User: A histidine near the N terminus is the only aromatic residue in this site on a DUF1905 domain-containing protein from Actinomycetes. How does the antibody Fv meet it?

Target: MPFHATLVRRPGPGGWVFAPVPGSHAPEVAGPFGRVPVTATVDGHTWATSVWRDREAGWLLPVPARVRRGKDDGDTVIAEVAVDPGRL

Starting Fv: VH: QVQLVQSGAEVKKPGASVKVSCKASGYTFTSYFIHWVRQAPGQGLEWMGRINAKYGTTKYAPRLQDRVTMTRDTSTSTVYMELSSLRSEDTAVYYCARQNPVTATVFDVWGQGTTVTVSS VL: DVVMTQSPLSLPVTLGQPASISCKSSQSLSVGGYNLFLNWFQQRPGQSPRRLIYKTSERDSGVPDRFSGSGSGTDFTLKISRVEAEDVGVYYCMQLLQSPYTFGQGTRLEIK

In silico complex, binder last:
């Protein structure tokens, strides 16, 4: 099921942009290093990636610039994540 | 209780600047964005921009980006909006409103508004 | 910028009767077949705006079920099934598909 997420740019090298994943849409268990491979869809664009469990921020979906097409920190996207059992 | 409390009314002359504050309480300040929206007398609402309370990163409406500056002070849980080179058409009520990035709930809580009057 | 156009701009309504407000966007707010980038706000006289509806059709906490939202693409509607005296005010739609976020001009609802 899709969910709304506000994109957040985290400072640091590279300056990655993440979509927070609500617990109800997140993996039930964390993989090694707090990472779970997923097929993600953001604003109709689908790609293979992973979600990451951050101690403070919860589950995070990195959203590459080519996917977010000009959306950035504070913009709202529609997202879906599905655990990819073939890459566990 | 969750609140956004704004500074009091301002009267300014054309060409001056105004700085309005918005103090948050009842929630974790750095977990939210704060937006500014203004409303001229008898008119509708205009989005001015937003600030990430944690990182201080901003985005401004293109019509205002050369005159507006938003800052925050995490030690006082306060956001500031400064509008420079004031004109009579900047007369409005200025509101702050918050956004939860996790639930993507936009403008769930609003400040009480600050009236800024620009007159000669 | 996405232009949001509301109609009517003035809406006198008899107590207990339904009311309907239209909001049209200058470009589609549909993404991936979903229409989730439209909110509705109510502003009572002398007060700050209050969110009523988000994600096109979801009522905010504490909003009576006589309020409902619907729509897709460029056409969205807010309905009040039975208008009450407390519903007097101005109603705004807002798109959050892209910055700058933009509002409709507002619809002033008054009791006849």
């Amino acid at each position: 099921m899709p969910f709304h997420a506000t994109l957040v740019r985290r400072p640091g090298p590279g300056g990655w942009v993440f979509a927070p994943v609500p617990g109800s849409h997140a993996p039930e268990v964390a993989g090694p290093f707090g990472r779970v491979p997923v097929t993600a869809t953001v604003d109709g664009h689908t790609w293979a990636t992973s979600v990451w469990r951050d101690r403070e921020a919860g589950w995070l979906l990195p959203v590459p610039a080519r996917v977010r097409r000009g959306k950035d920190d504070g913009d709202t996207v529609i997202a879906e994540v599905a655990v990819d059992p073939g890459r566990l | 209780q969750v609140q956004l409390v704004q500074s009091g009314a301002e009267v300014k002359k054309p060409g001056a600047s105004v700085k309005v504050s918005c103090k948050a309480s009842g929630y974790t300040f750095t977990s939210y964005f704060i937006h500014w929206v203004r409303q001229a007398p008898g008119q509708g609402l205009e989005w001015m921009g937003r600030i990430n309370a944690k990182y201080g990163t901003t985005k401004y409406a293109p019509r205002l980006q050369d005159r507006v500056t938003m800052t925050r002070d995490t030690s006082t849980s306060t956001v500031y909006m400064e509008l420079s080179s004031l004109r009579s058409e900047d007369t409005a009520v200025y509101y702050c409103a918050r956004q939860n990035p996790v639930t993507a709930t936009v403008f769930d809580v609003w400040g009480q508004g600050t009236t800024v009057t620009v007159s000669s | 910028d996405v232009v949001m156009t509301q109609s009517p701009l003035s809406l006198p309504v008899t107590l207990g009767q339904p009311a309907s407000i239209s909001c049209k966007s200058s470009q589609s707010l549909s993404v991936g077949g979903y229409n989730l980038f439209l909110n509705w706000f109510q502003q009572r006289p002398g007060q700050s705006p209050r969110r009523l509806i988000y994600k096109t059709s979801e009522r905010d906490s504490g909003v009576p079920d006589r309020f409902s939202g619907s729509g897709s693409g460029t056409d969205f509607t807010l309905k009040i099934s039975r208008v009450e005296a407390e519903d007097v005010g101005v109603y705004y739609c807002m798109q959050l598909l892209q910055s700058p976020y933009t509002f409709g001009q507002g619809t002033r609802l008054e009791i006849k």

Expert: With each chain numbered sequentially, target His4 lies against heavy Ala104 and light Leu36 and Lys55. The site extends along that strand and across target Asp73 to Ile78. All structures and binding effects here are computed, and however believable, none is measured.

User: What does arginine in place of light Phe37 do?

Expert: It is predicted to be strongly deleterious. Phenylalanine covers target Thr76, Val77 and Ile78, whereas the arginine candidate cannot be placed reliably. A charge probably suits this largely nonpolar patch poorly.

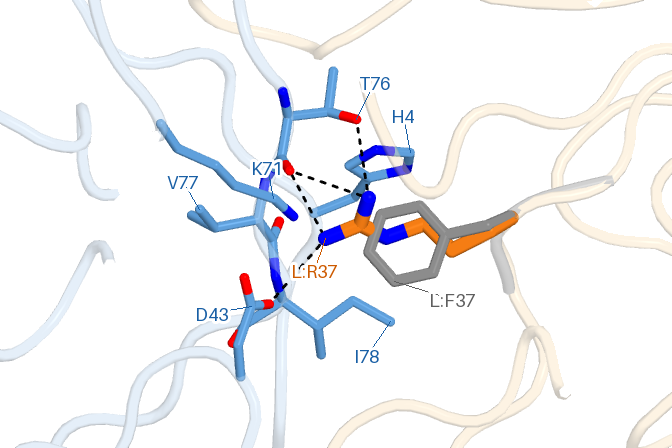
Arginine (orange) in place of light Phe37 (gray), with target Thr76, Val77 and Ile78 (blue). In every panel, a dashed line is a polar contact in that particular model; only those that persist from model to model count as bonds in the text.

User: And arginine in place of heavy Pro101?

Expert: This too is predicted to be strongly deleterious. Proline rests against target Thr6, and their backbones share a hydrogen bond. Arginine may be hard to accommodate, but its position is too uncertain to tell.

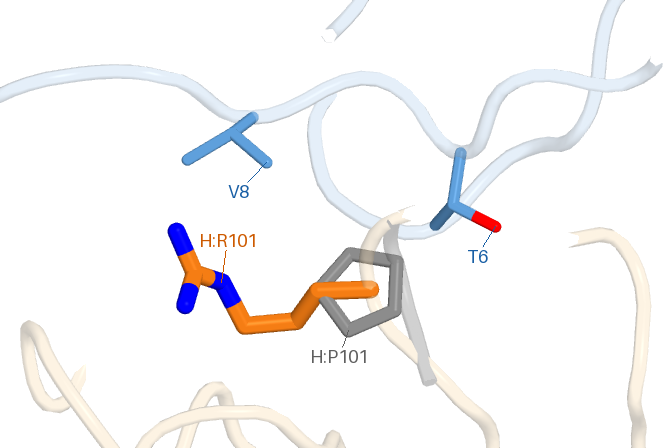
Arginine in place of heavy Pro101, with target Thr6 and Val8.

User: What about leucine in place of heavy Asn52, with histidine in place of heavy Thr103?

Expert: The pair is predicted to be deleterious. Asn52 hydrogen-bonds to target Asp73, which leucine's side chain cannot do, while Thr103 has no consistent partner. Neither new residue is modelled reliably, and neither can be blamed alone.

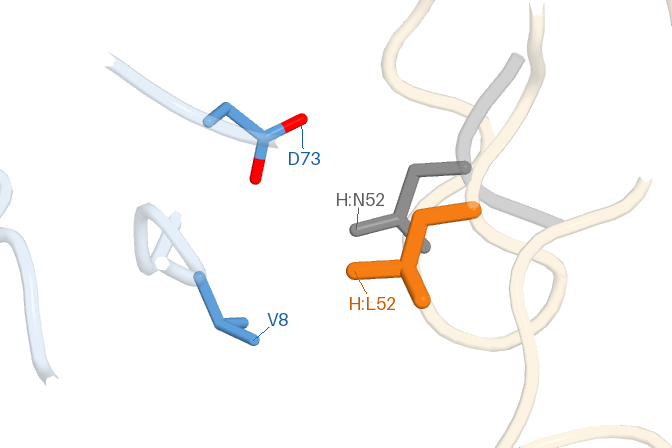
Leucine in place of heavy Asn52, with target Val8 and Asp73.

User: Tyrosine in place of heavy Phe33, with alanine in place of light Val31?

Expert: This candidate is predicted to be beneficial and becomes the parent sequence. Tyrosine keeps the ring's contacts with target Thr6, Asp73 and Gly74, adding hydrogen bonds to Asp73 and the backbones of Leu7 and Gly74, although heavy Asn52 loses its bond. Alanine, like valine, touches target Asp43. The new hydroxyl plausibly explains the gain, but the mutations are not tested separately.

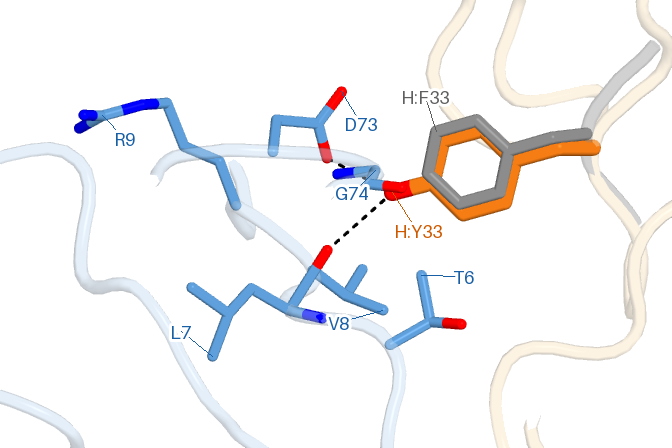
Tyrosine in place of heavy Phe33, with target Thr6, Leu7, Asp73 and Gly74.

User: How does asparagine in place of heavy Tyr33 fare?

Expert: The effect is predicted to be highly deleterious, and no dependable arrangement emerges. Asparagine is polar, but probably too short to replace both the ring's packing and the hydroxyl's reach to the target backbone.

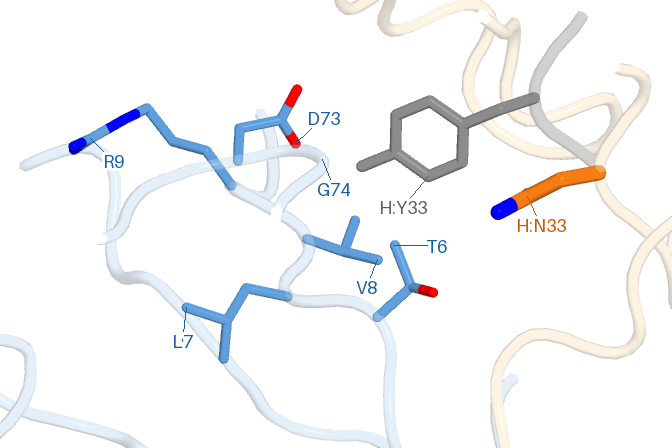
Asparagine in place of heavy Tyr33, with target Thr6, Leu7, Asp73 and Gly74.

User: Leucine in place of light Phe37?

Expert: That is predicted to be deleterious. Leucine keeps target Ile78 but gives up Thr76 and Val77, and light Leu96 also loses Thr76. Hydrophobicity alone seems insufficient without the ring's breadth.

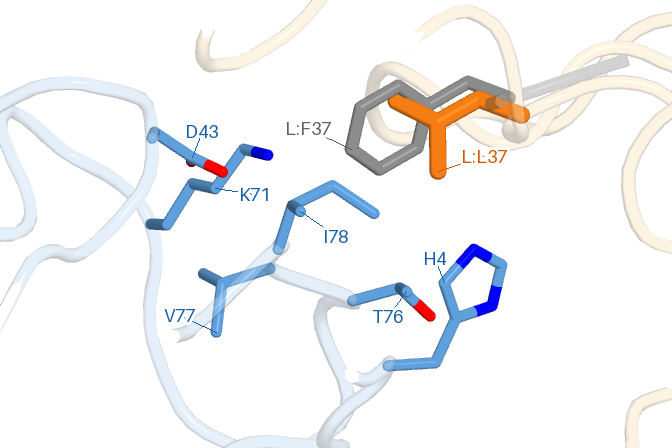
Leucine in place of light Phe37, with target Thr76, Val77 and Ile78.

User: Threonine in place of light Ala31?

Expert: The mutation is predicted to be neutral, so alanine stays. Either residue touches target Asp43, suggesting some freedom among small side chains. Elsewhere, heavy Tyr55 parts from target Val8 and heavy Val102 from target Pro20, at no evident cost.

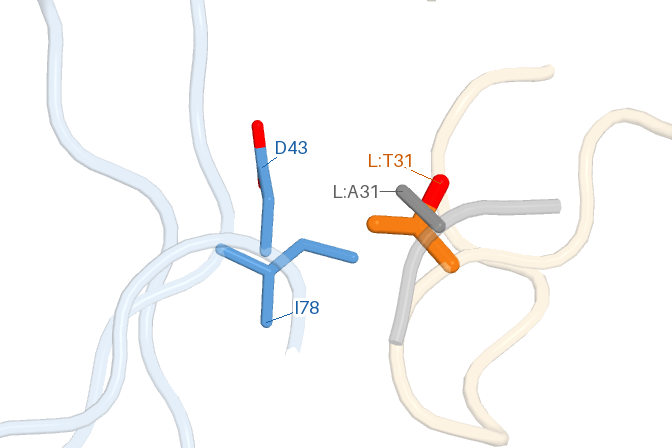
Threonine in place of light Ala31, with target Asp43 and Ile78.

User: What of valine in place of heavy Tyr55, plus asparagine in place of heavy Pro101?

Expert: Together they are predicted to be neutral, and neither is kept. Valine abandons tyrosine's contacts with target Val8, Arg10 and Pro11, and asparagine only grazes Thr6 and Val8, where proline sits snugly. New backbone hydrogen bonds from heavy Asn100, Val102 and Thr103 to target Thr6 may compensate.

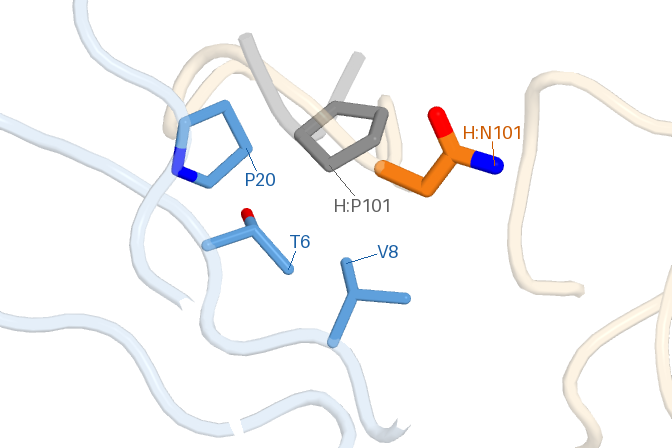
Asparagine in place of heavy Pro101, with target Thr6, Val8 and Pro20.

User: Phenylalanine in place of heavy Arg50?

Expert: It is predicted to be severely deleterious. Arginine forms a salt bridge with target Asp75 and a hydrogen bond to the Asp73 backbone. Phenylalanine lies against Asp73 and Gly74 but supplies neither interaction, probably leaving this acidic stretch short of a positive partner.

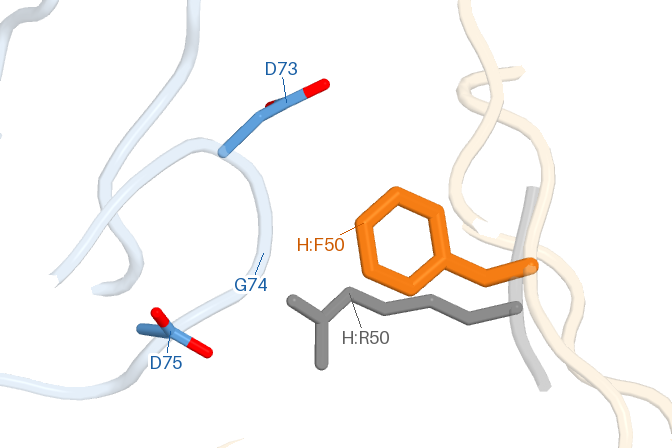
Phenylalanine in place of heavy Arg50, with target Asp73, Gly74 and Asp75.

User: Methionine in place of heavy Pro101?

Expert: This one is predicted to be neutral, leaving the parent sequence unchanged. Methionine retains target Val8 but loses proline's contacts with Thr6. The heavy Asn100 backbone bonds to Thr6 instead, perhaps an even trade.

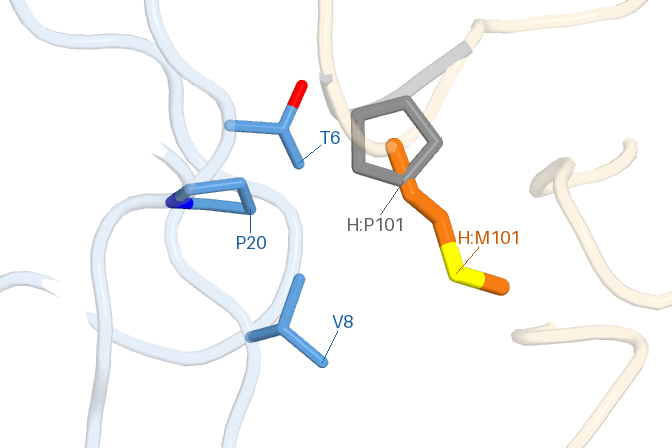
Methionine in place of heavy Pro101, with target Thr6, Val8 and Pro20.

User: And tyrosine in place of light Gly32?

Expert: Tyrosine there is predicted to be deleterious. Glycine just brushes target Asp43 and Gly44. The ring settles against Asp43, but light Ala31 loses that contact, light Leu36 its backbone bond to target His4, and light Phe37 its contact with target Val77. The bulk may displace the loop.

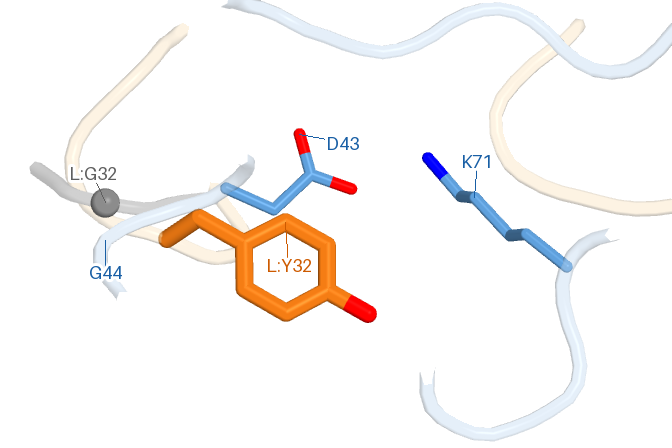
Tyrosine in place of light Gly32, with target Asp43, Gly44 and Lys71.

User: Valine in place of heavy Pro101?

Expert: Valine is predicted to be beneficial and joins the parent sequence. Like proline, it touches target Val8 and bonds to Thr6 through its backbone, and now the heavy Asn100 backbone bonds there too. Having both may distinguish it from methionine and asparagine, which gain the Asn100 bond but lose their own. Meanwhile, light Tyr101 loses its hydrogen bond to the target Gly74 backbone.

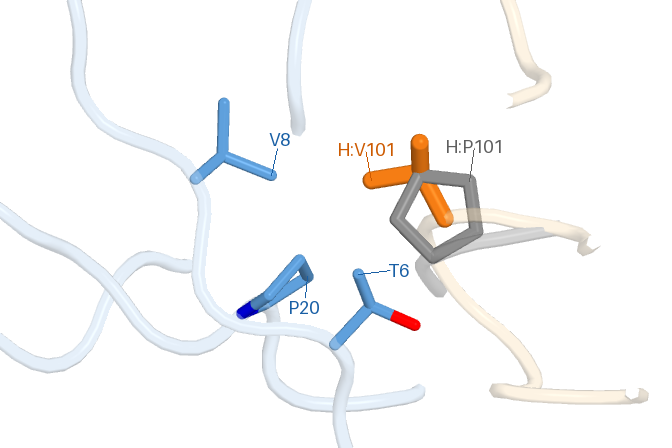
Valine in place of heavy Pro101, with target Thr6, Val8 and Pro20.

User: What happens with leucine in place of heavy Gln99?

Expert: The candidate is predicted to be strongly deleterious. Glutamine hydrogen-bonds to target Thr6 and the Gly74 backbone, bridging separate segments of the site. Leucine merely leans on Thr6, and heavy Val101 loses its bond there, so the amide appears important.

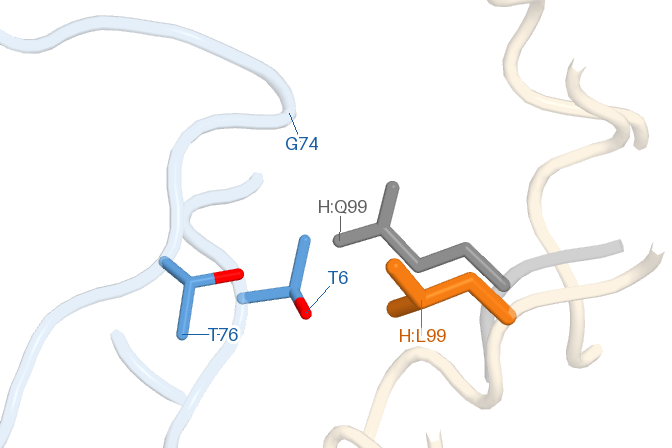
Leucine in place of heavy Gln99, with target Thr6, Gly74 and Thr76.

User: Isoleucine in place of heavy Val106, with valine in place of light Phe37?

Expert: This combination is predicted to be highly deleterious, with neither residue confidently positioned. In the parent sequence, Val106 only skims target Thr76, while Phe37 spans Thr76 to Ile78. Losing the ring is the likelier cause, given the other mutations there, though isoleucine may contribute.

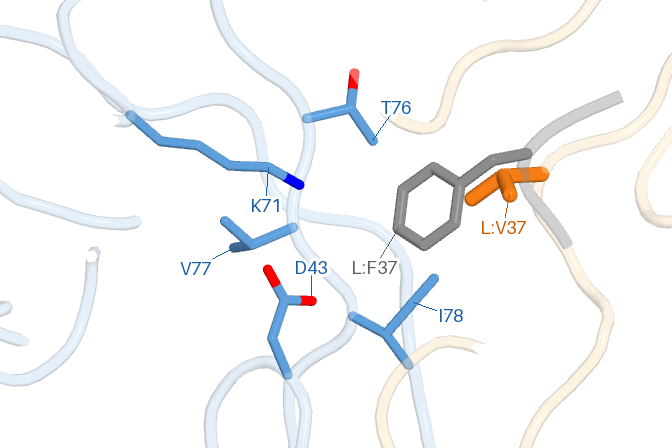
Valine in place of light Phe37, with target Thr76, Val77 and Ile78.

User: What about tyrosine in place of light Gly32 on the current parent sequence?

Expert: Here it is predicted to be strongly deleterious. Tyrosine presses against target Asp43 and Gly44, which glycine hardly reaches, and again light Ala31 loses Asp43 and light Phe37 loses Val77. The contacts do not explain the larger penalty.

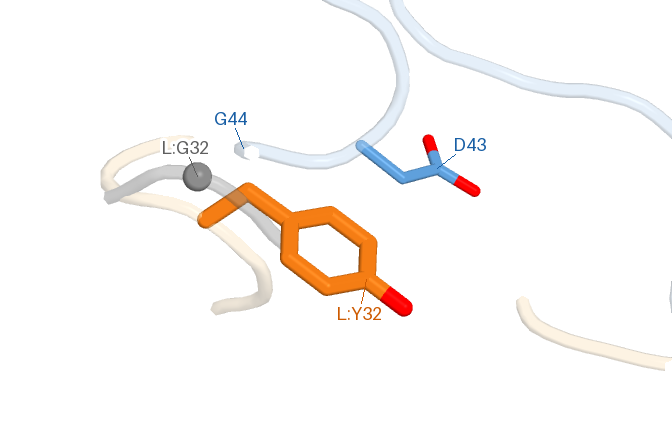
Tyrosine in place of light Gly32, with target Asp43 and Gly44.

User: Tryptophan in place of light Tyr101?

Expert: It is predicted to be beneficial and is carried forward. Tyrosine by now makes only glancing contact with target Gly74, Asp75 and Thr76. Tryptophan sits against Thr76, and the light Leu96 backbone gains a hydrogen bond to that residue. The larger ring probably fills the space better.

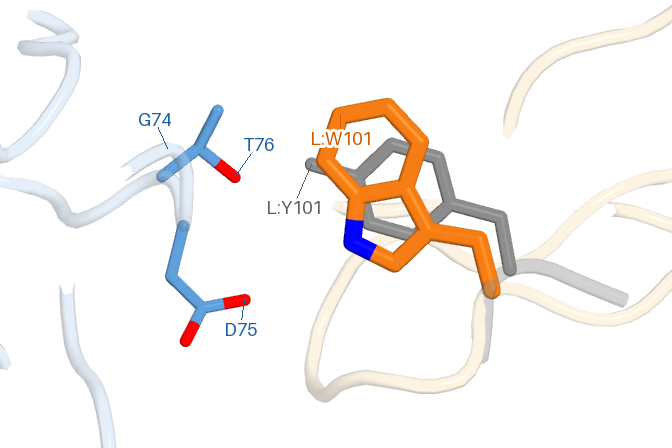
Tryptophan in place of light Tyr101, with target Gly74, Asp75 and Thr76.

User: Which design is best overall?

Expert: The one combining heavy Tyr33 and Val101 with light Ala31 and Trp101. It is predicted to be far better than the start, with a confidently modelled interface.

Final Fv: VH: QVQLVQSGAEVKKPGASVKVSCKASGYTFTSYYIHWVRQAPGQGLEWMGRINAKYGTTKYAPRLQDRVTMTRDTSTSTVYMELSSLRSEDTAVYYCARQNVVTATVFDVWGQGTTVTVSS VL: DVVMTQSPLSLPVTLGQPASISCKSSQSLSAGGYNLFLNWFQQRPGQSPRRLIYKTSERDSGVPDRFSGSGSGTDFTLKISRVEAEDVGVYYCMQLLQSPWTFGQGTRLEIK

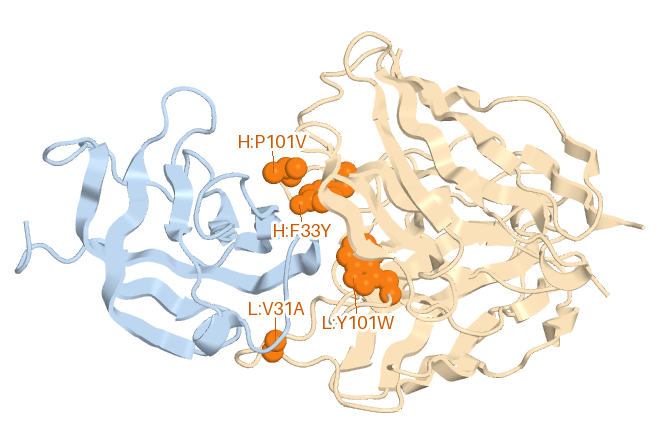
The whole final complex, with the target pale blue, the binder pale orange and side chains that differ from the start as orange spheres.

User: So what does this target want from a binder?

Expert: Around target Thr6 and Asp73 to Asp75, the predictions favor polar partners on the heavy chain: a hydroxyl-bearing ring at Tyr33, a positive charge at Arg50 and a bridging amide at Gln99. Over target Thr76 to Ile78, they favor broad aromatic side chains, light Phe37 and Trp101. Compact valine does best of the residues tried at heavy position 101, while light position 31 accepts alanine or threonine.

They argue against hydrophobic replacements for heavy Arg50 or Gln99, removing the ring at heavy Tyr33 or light Phe37, arginine at heavy position 101, and a bulky ring in place of light Gly32.